The target, the chaperone modulator CbpM: MADEFEVTFTVTEFCRYVGISHDELQEIVGLGVVEPKKTQTTEWCFDHEALCVVRRATQLHRELDLDWSGIAVALTLMGNIEQLRDENQRLRRQLRRFLTDRPAS

The starting minibinder, 81 residues long: PSEEEIKERAKQSLAAGFLALMYARGVNIHKAARLARRLHKGEYPTDEELRRELSEDLDEETVEELIKQLRVVIEAAKAVN

This is the structural model for those sequences.
């Protein structure tokens, strides 16, 4: 599937791939939209998950025409919804197993 | 922060919440974003417009529940402006 080691992107590569400026990236990180990884040299780097998050953020930024602070709120709410959906699904699987008789098997 | 900055933050948060409510119900994200942008710009969809837009994605019962929630956000947005 993926390489044996996770691929990471430098700040320059990341900005190019998602189509934002370095200043915008600094703002997005400062707002908590994405959390960079730090190397031993304290340089920021970003993994594939960060790329997906920020691509979603940039798409919403264009479509909603909100500033990055507004986008951060939207993404936070959406993330909370996703987390609640995942927990709900987990609980439903537990209940379904209980109700469909997984006892004593 | 100035009153105008506070008002703008409120308007953006309301637009984000508007989007999130539709997102939570499985509405197409691009449609949800378009409607939320209208809200932020002060263009408030009517219940009929919302029903028409949302019926493509959701069943009638879910649409009516969502419209009630969206109306709350719309009225809050009007009050901020």
């Amino acid at each position: 599937m993926a390489d044996e080691f996770e691929v990471t992107f430098t700040v320059t590569e990341f900005c190019r791939y998602v189509g934002i400026s370095h200043d915008e990236l600094q703002e997005i990180v400062g707002l908590g939209v994405v959390e960079p990884k730090k190397t031993q040299t304290t340089e920021w780097c970003f993994d594939h998950e960060a790329l997906c998050v920020v691509r979603r953020a940039t798409q919403l930024h264009r479509e909603l025409d909100l500033d990055w602070s507004g986008i951060a709120v939207a993404l936070t709410l959406m993330g909370n919804i996703e987390q609640l959906r995942d927990e709900n699904q987990r609980l439903r699987r537990q209940l379904r197993r209980f109700l469909t008789d997984r006892p004593a098997s | 922060p100035s009153e105008e900055e506070i008002k703008e933050r409120a308007k953006q948060s309301l637009a984000a919440g508007f989007l999130a409510l539709m997102y939570a119900r499985g509405v197409n994200i691009h449609k949800a974003a378009r409607l939320a942008r209208r809200l932020h710009k002060g263009e408030y969809p009517t219940d009929e417009e919302l029903r028409r837009e949302l019926s493509e994605d959701l069943d009638e019962e879910t649409v009516e529940e969502l419209i009630k929630q969206l109306r709350v956000v719309i009225e809050a947005a009007k009050a901020v402006n």

The site combined a hydrophobic surface (target Leu60, Leu64, Leu66, Val73, Ala74, Leu77, Met78 and Ile81) with charged residues, including Asp65 and Asp67 in a loop and Arg56, Glu63, Glu82 and Arg85 on helices. The binder met it with its first two helices.

All structures and binding effects here were computed, so however reasonable they look, they are predictions rather than measurements. Every mutation was in the binder. Each variant was built on and compared with the best design so far, and only improvements were carried forward.

## Variant 1

The binding prediction for Ser13Asn, Tyr23Leu and Arg37Glu was a large loss. Tyr23 had hydrogen-bonded to target Arg56 and Glu82 and packed against Met78 and Ile81, while Arg37 had formed a salt bridge with target Asp65. Ser13 had no regular partner. The variant could not be placed reliably, but losing the tyrosine and putting an acid beside an acid were both plausible causes.

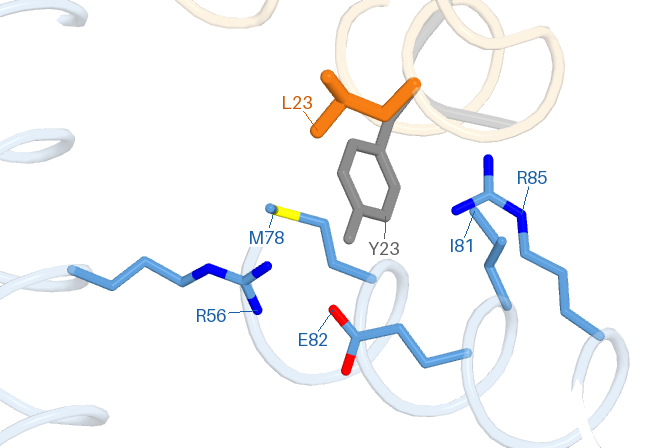
Tyr23Leu laid onto the earlier pose, with the old side chain gray, the new one orange, and target Arg56, Met78, Ile81, Glu82 and Arg85 blue. Throughout, dashed lines are the polar contacts of just the one model drawn; some don't hold up in repeat predictions, and the text doesn't count them.

## Variant 2

Gln12Tyr, His30Asn and Arg37Tyr produced much looser predicted binding than the starting design. Gln12 had hydrogen-bonded to the backbone of target Asp67, and His30 to target Gln59 and Glu63. No dependable complex emerged. Disturbing those bonds while removing Arg37's charge probably cost too many polar interactions.

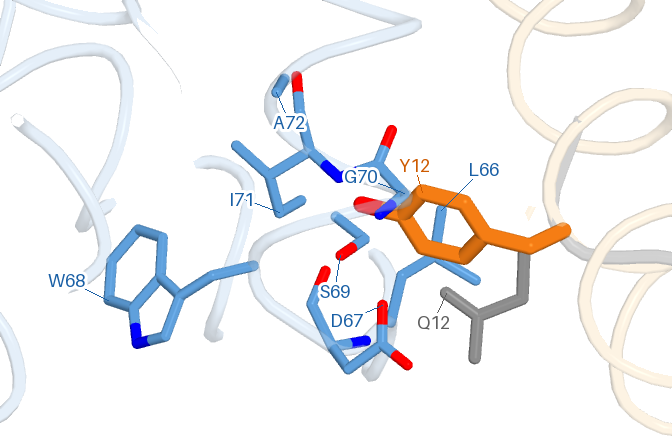
Gln12Tyr laid onto the earlier pose, beside target Leu66 through Ala72.

## Variant 3

For predicted binding, Tyr23Trp alone was harmful. Tryptophan still lay against target Met78, Ile81 and Glu82, but the hydrogen bonds to Arg56 and Glu82 disappeared, as did a backbone bond to target Arg85. This suggested that a larger ring could not substitute for tyrosine's hydroxyl, which can both donate and accept hydrogen bonds.

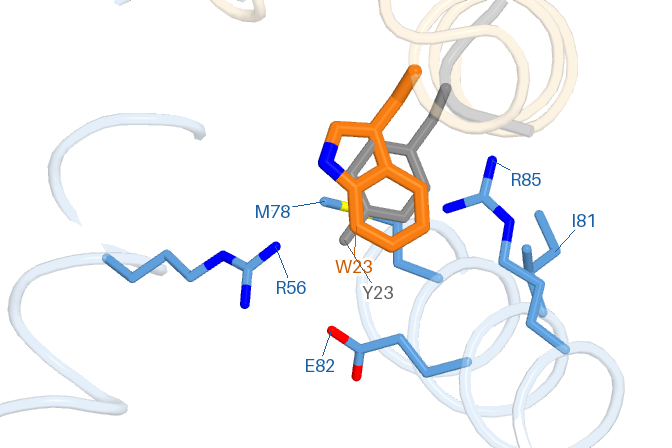
Tyr23Trp with target Arg56, Met78, Ile81, Glu82 and Arg85.

## Variant 4

The computed result for Ala76Glu was a loss. Neither residue at this helix 4 position touched the target consistently. The binder adopted a different pose, though the contacts did not reveal why.

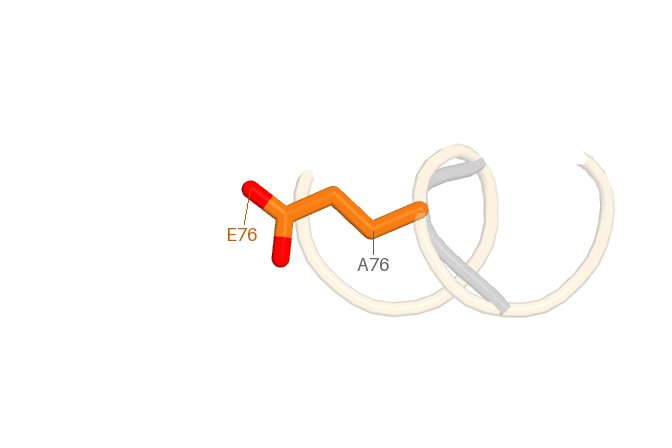
Ala76Glu with the old binder laid onto the new pose and no target residue nearby.

## Variant 5

Asp59Pro gave tighter predicted binding and became the best design so far. This binder loop position had no lasting target contact before or after, so the contacts offered no explanation. Proline restricts backbone motion and may have steadied the loop.

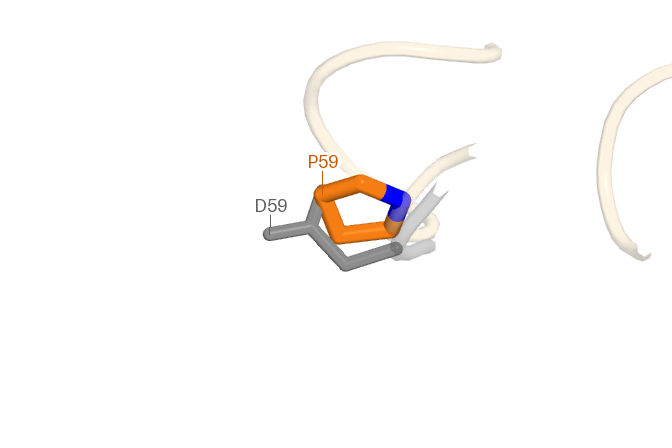
Asp59Pro, with no target residue close enough to draw.

## Variant 6

Gly17Thr, Tyr23Trp and His30Thr were predicted to be very harmful. Position 23 again lost its hydrogen bonds, this time along with its packing on target Ile81. The shorter Thr30 only grazed target Gln59 and Glu63, where histidine had hydrogen-bonded to Glu63. Position 17 just brushed target Leu77 either way. The losses at 23 and 30 may have added together.

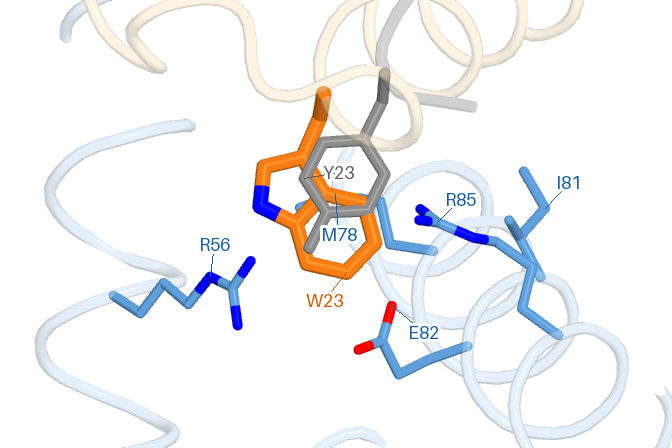
Tyr23Trp among target Arg56, Met78, Ile81, Glu82 and Arg85.

## Variant 7

The prediction for Ala10Ile, Ala76Glu and Ala77Met was a large loss, with no trustworthy bound structure. None of these binder alanines had steadily contacted the target, leaving the cause unclear. Ala76Glu had already been unfavorable alone, and the extra bulk may have disturbed the binder's fold.

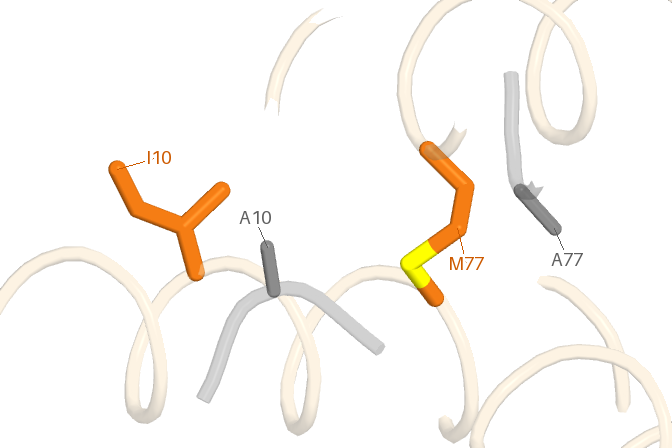
Ala10Ile and Ala77Met, with no target residue in range.

## Variant 8

Gln12Met, Leu19Tyr and Ala20Tyr produced far looser modelled binding. The original residues had rested on target Leu66, Leu64 and Leu77, respectively. The new arrangement was uncertain, but methionine could not reproduce glutamine's hydrogen bond, and two tyrosines may have crowded the face of helix 1.

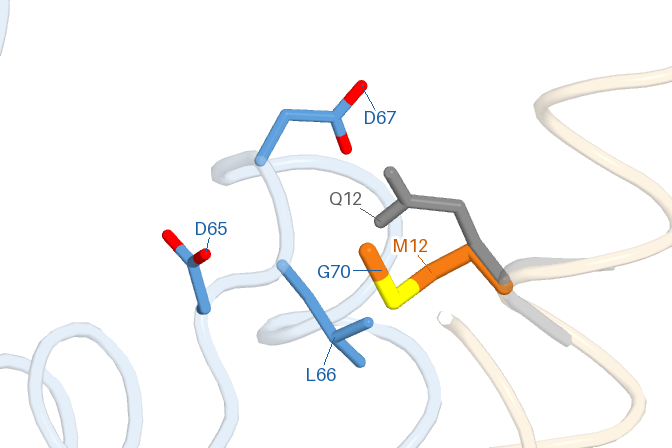
Gln12Met laid onto the earlier pose, near target Asp65, Leu66, Asp67 and Gly70.

## Variant 9

For computed binding, Arg9Tyr, Ala15Val and His30Tyr were strongly detrimental. Arg9 had paired with target Asp67, Ala15 had sat against target Leu66, and His30 had bonded to target Glu63. Without a reliable pose, lost polar contacts and added bulk remained equally plausible explanations.

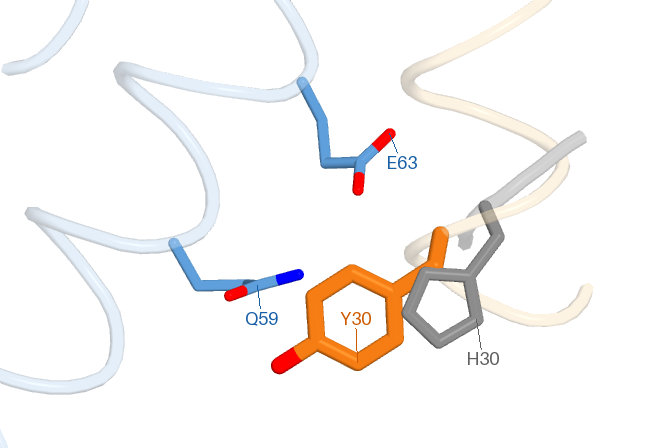
His30Tyr with target Gln59 and Glu63.

## Variant 10

The predicted result for Leu19Phe, Gln69Glu and Val80Ile was a gain, and all three were kept. Leu19 had packed only against target Leu64, whereas phenylalanine also reached Leu60 and Met78. Covering more hydrophobic surface may have helped. The two helix 4 mutations made no sustained target contact, but their contribution could not be separated out.

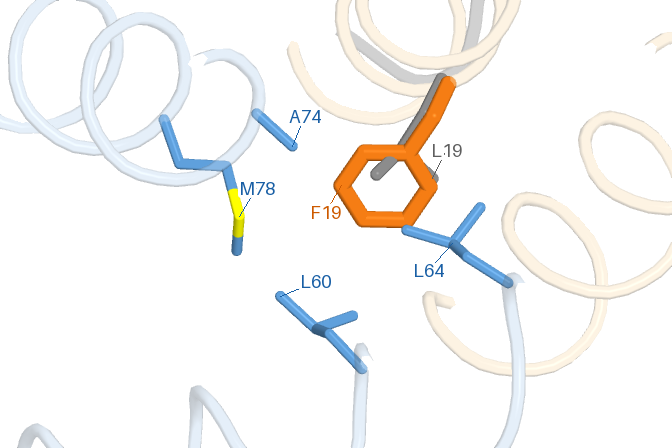
Leu19Phe with target Leu60, Leu64, Ala74 and Met78.

## Variant 11

Compared with the best design so far, Gln12Phe, Ala20Leu and Arg37Phe gave much weaker predicted binding. No convincing placement was found. The phenylalanines could supply neither the hydrogen bond to target Asp67 nor the salt bridge to Asp65, and Leu20 may have been too large where alanine had met target Leu77.

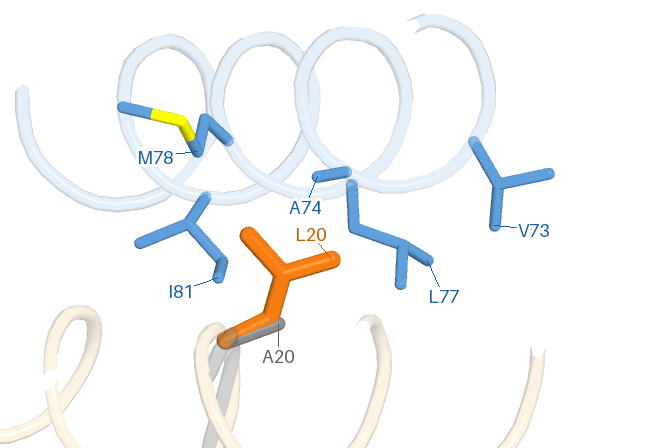
Ala20Leu laid onto the earlier pose, with target Val73, Ala74, Leu77, Met78 and Ile81.

## Variant 12

Arg9Gln, Ala16Gln and Tyr23Phe badly harmed predicted binding and left the pose unresolved. Arg9 had engaged target Asp67 and Ser69, and Ala16 had fitted against target Val73 and Ala74. Possible causes were the missing charge, a long polar side chain on that hydrophobic patch, and the loss of Tyr23's hydroxyl.

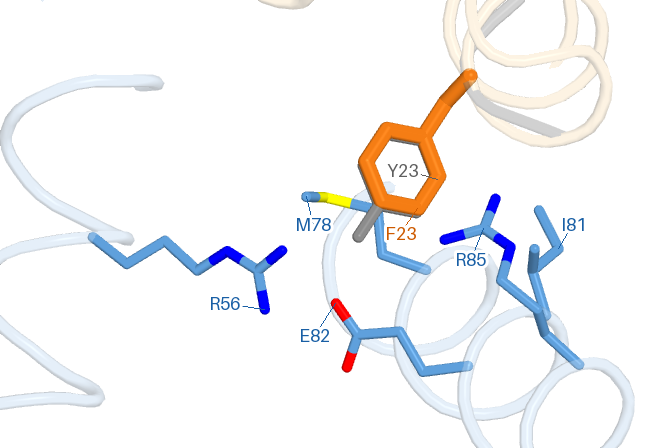
Tyr23Phe laid onto the earlier pose, with target Arg56, Met78, Ile81, Glu82 and Arg85.

## Variant 13

The prediction for Arg37Met alone was a large loss. Arginine had lain against target Leu64 and Asp65 while forming its salt bridge to Asp65. With methionine, the binder could not be positioned with confidence. Since methionine is also long and flexible, the result pointed to arginine's charged tip as the missing feature.

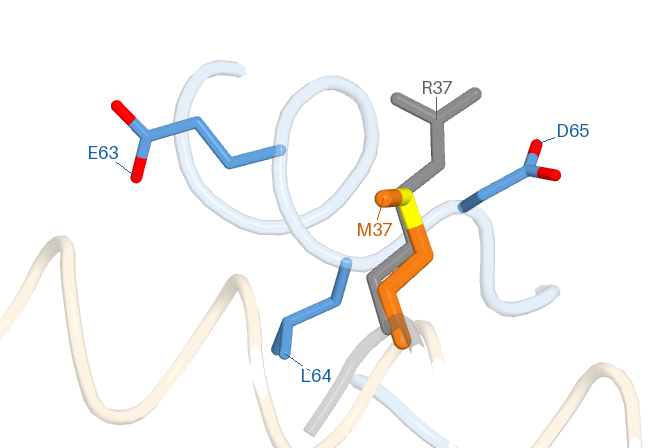
Arg37Met with target Glu63, Leu64 and Asp65.

## Variant 14

Ser13Thr, Phe19Leu and Gly26Glu produced tighter computed binding and were carried forward. Glu26, in a binder loop, formed a salt bridge with target Arg85 where glycine had had no steady partner. The restored Leu19 kept target Leu64 but gave up Leu60 and Met78, and position 13 lost a faint touch on target Val73. The new charge pair was the likeliest benefit, although it was not tested alone.

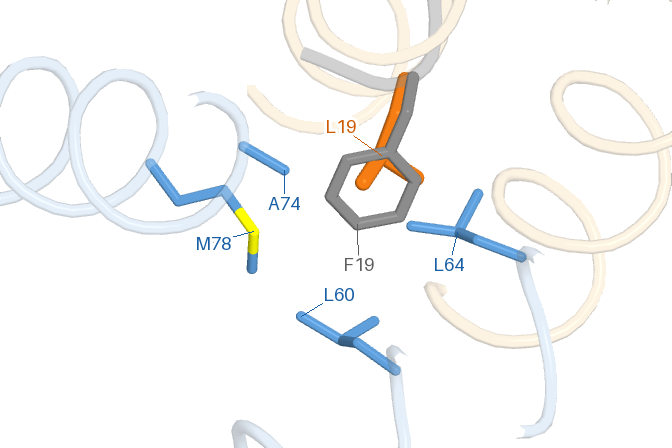
Phe19Leu with target Leu60, Leu64, Ala74 and Met78.

## Variant 15

For modelled binding, Arg37Pro was very damaging. The salt bridge and the packing on target Leu64 and Asp65 vanished. Binder His40 shifted from target Leu66 to Asp65, and binder Ala15 also lost Leu66. Besides removing the charge, proline may have distorted helix 2.

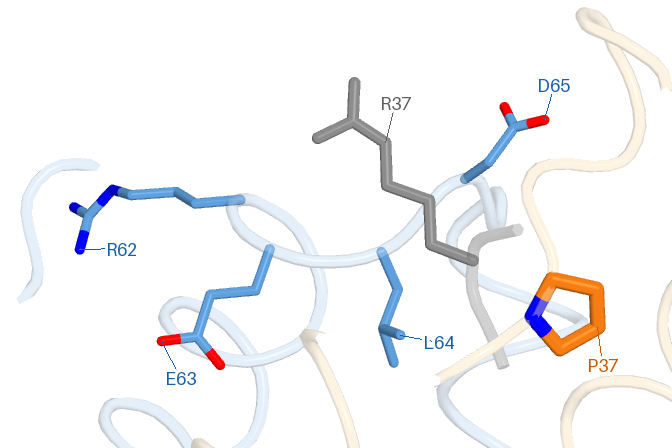
Arg37Pro with target Arg62, Glu63, Leu64 and Asp65.

## Variant 16

The computed verdict on Ala16Ser, Ala24Gly and Glu26Val was a large loss, with no credible pose to inspect. Ala16 had covered target Val73 and Ala74, and Ala24 had met target Ile81. Serine added polarity, glycine removed a methyl group and could loosen the helix, and valine could not pair with target Arg85. Any of these might have contributed.

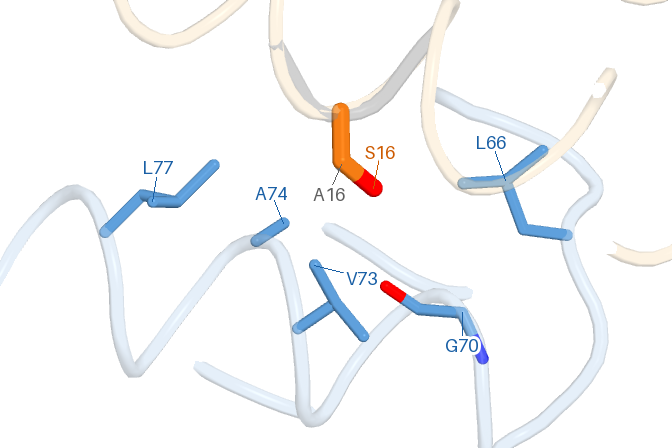
Ala16Ser laid onto the earlier pose, with target Leu66, Gly70, Val73, Ala74 and Leu77.

## Variant 17

Ala16Val, His40Arg and Arg52Glu gave far looser predicted binding. Val16 kept target Ala74 but exchanged Val73 for Leu66. Arg40 left target Leu66 for a salt bridge with Asp65 and hydrogen bonds to the nearby target backbone, while position 52 stayed out of the interface.

Binder Glu26 and Arg37 gained contacts, but Ala15, Leu19 and Ala20 all lost their packing. The added interactions apparently could not make up for a poorly seated helix 1.

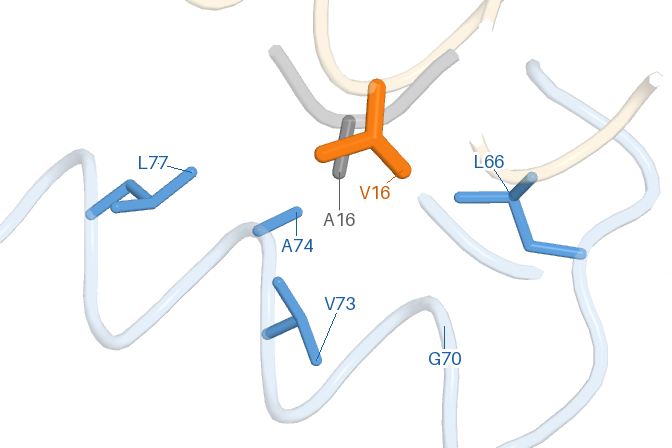
Ala16Val with target Leu66, Gly70, Val73, Ala74 and Leu77.

## Variant 18

Ala10Ile, Glu26Gly and Pro59Gly were harmful to predicted binding. Gly26 lost the salt bridge to target Arg85, while positions 10 and 59 had no persistent target contact in either form. That fitted a role for the charge pair and a stiffer loop, without isolating either.

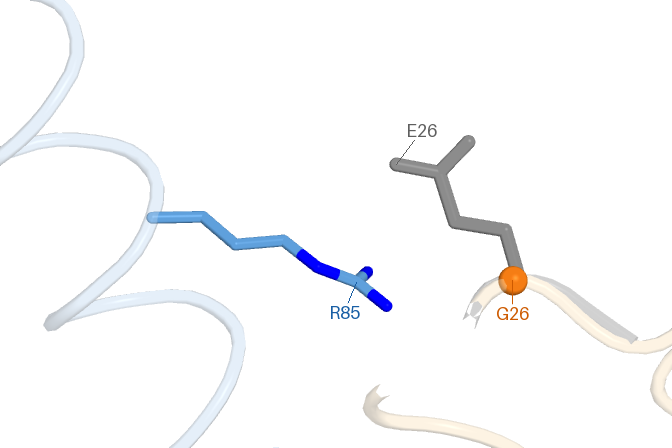
Glu26Gly with target Arg85.

## Variant 19

The binding prediction for Arg37Trp was a large loss. Tryptophan still leaned on target Leu64 but no longer engaged Asp65, and binder Leu19 lost its own contact with target Leu64. As with methionine, hydrophobic bulk seemed a poor replacement for the charge.

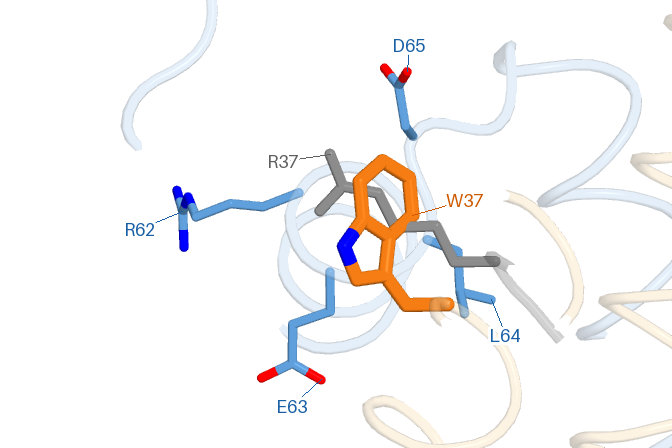
Arg37Trp with target Arg62, Glu63, Leu64 and Asp65.

## The best design

Variant 14 was the best overall, with a confidently modelled interface and far better predicted binding than the start. It carried Ser13Thr, Gly26Glu, Asp59Pro, Gln69Glu and Val80Ile.

Its sequence: PSEEEIKERAKQTLAAGFLALMYAREVNIHKAARLARRLHKGEYPTDEELRRELSEDLPEETVEELIKELRVVIEAAKAIN

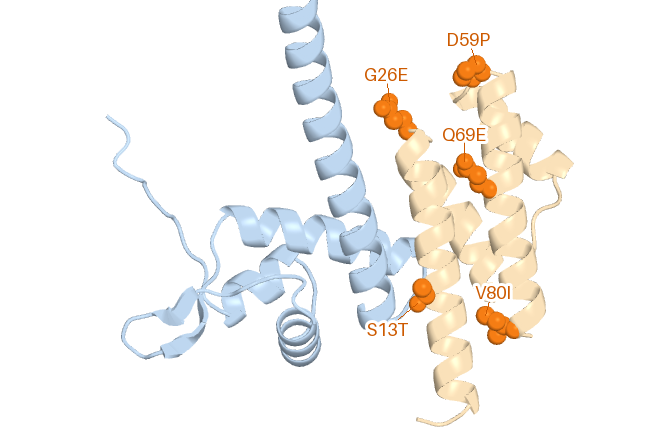
The final complex, with the target pale blue, the binder pale orange and the side chains that differ from the start as orange spheres.

## What CbpM wants from a binder

The predictions most clearly favored arginine at binder position 37, paired with target Asp65, and tyrosine at 23, combining ring packing with hydrogen bonds to target Arg56 and Glu82. Single mutations supported both.

Evidence from combined mutations favored alanines at 15, 16, 20 and 24 against the hydrophobic surface, with leucine or phenylalanine acceptable at 19. Around them, the preferred design used Gln12 to reach the target Asp67 backbone, His30 for target Glu63 and Glu26 for target Arg85. Binder Ala33, His40 and Lys41 completed the contacts along target residues 63 to 66. Away from the interface, proline at binder position 59 was favored on its own.

The predictions argued against replacing Arg37, removing Tyr23's hydrogen bonds or putting glutamate at binder position 76 and, less certainly, against making helix 1's contact alanines larger or polar.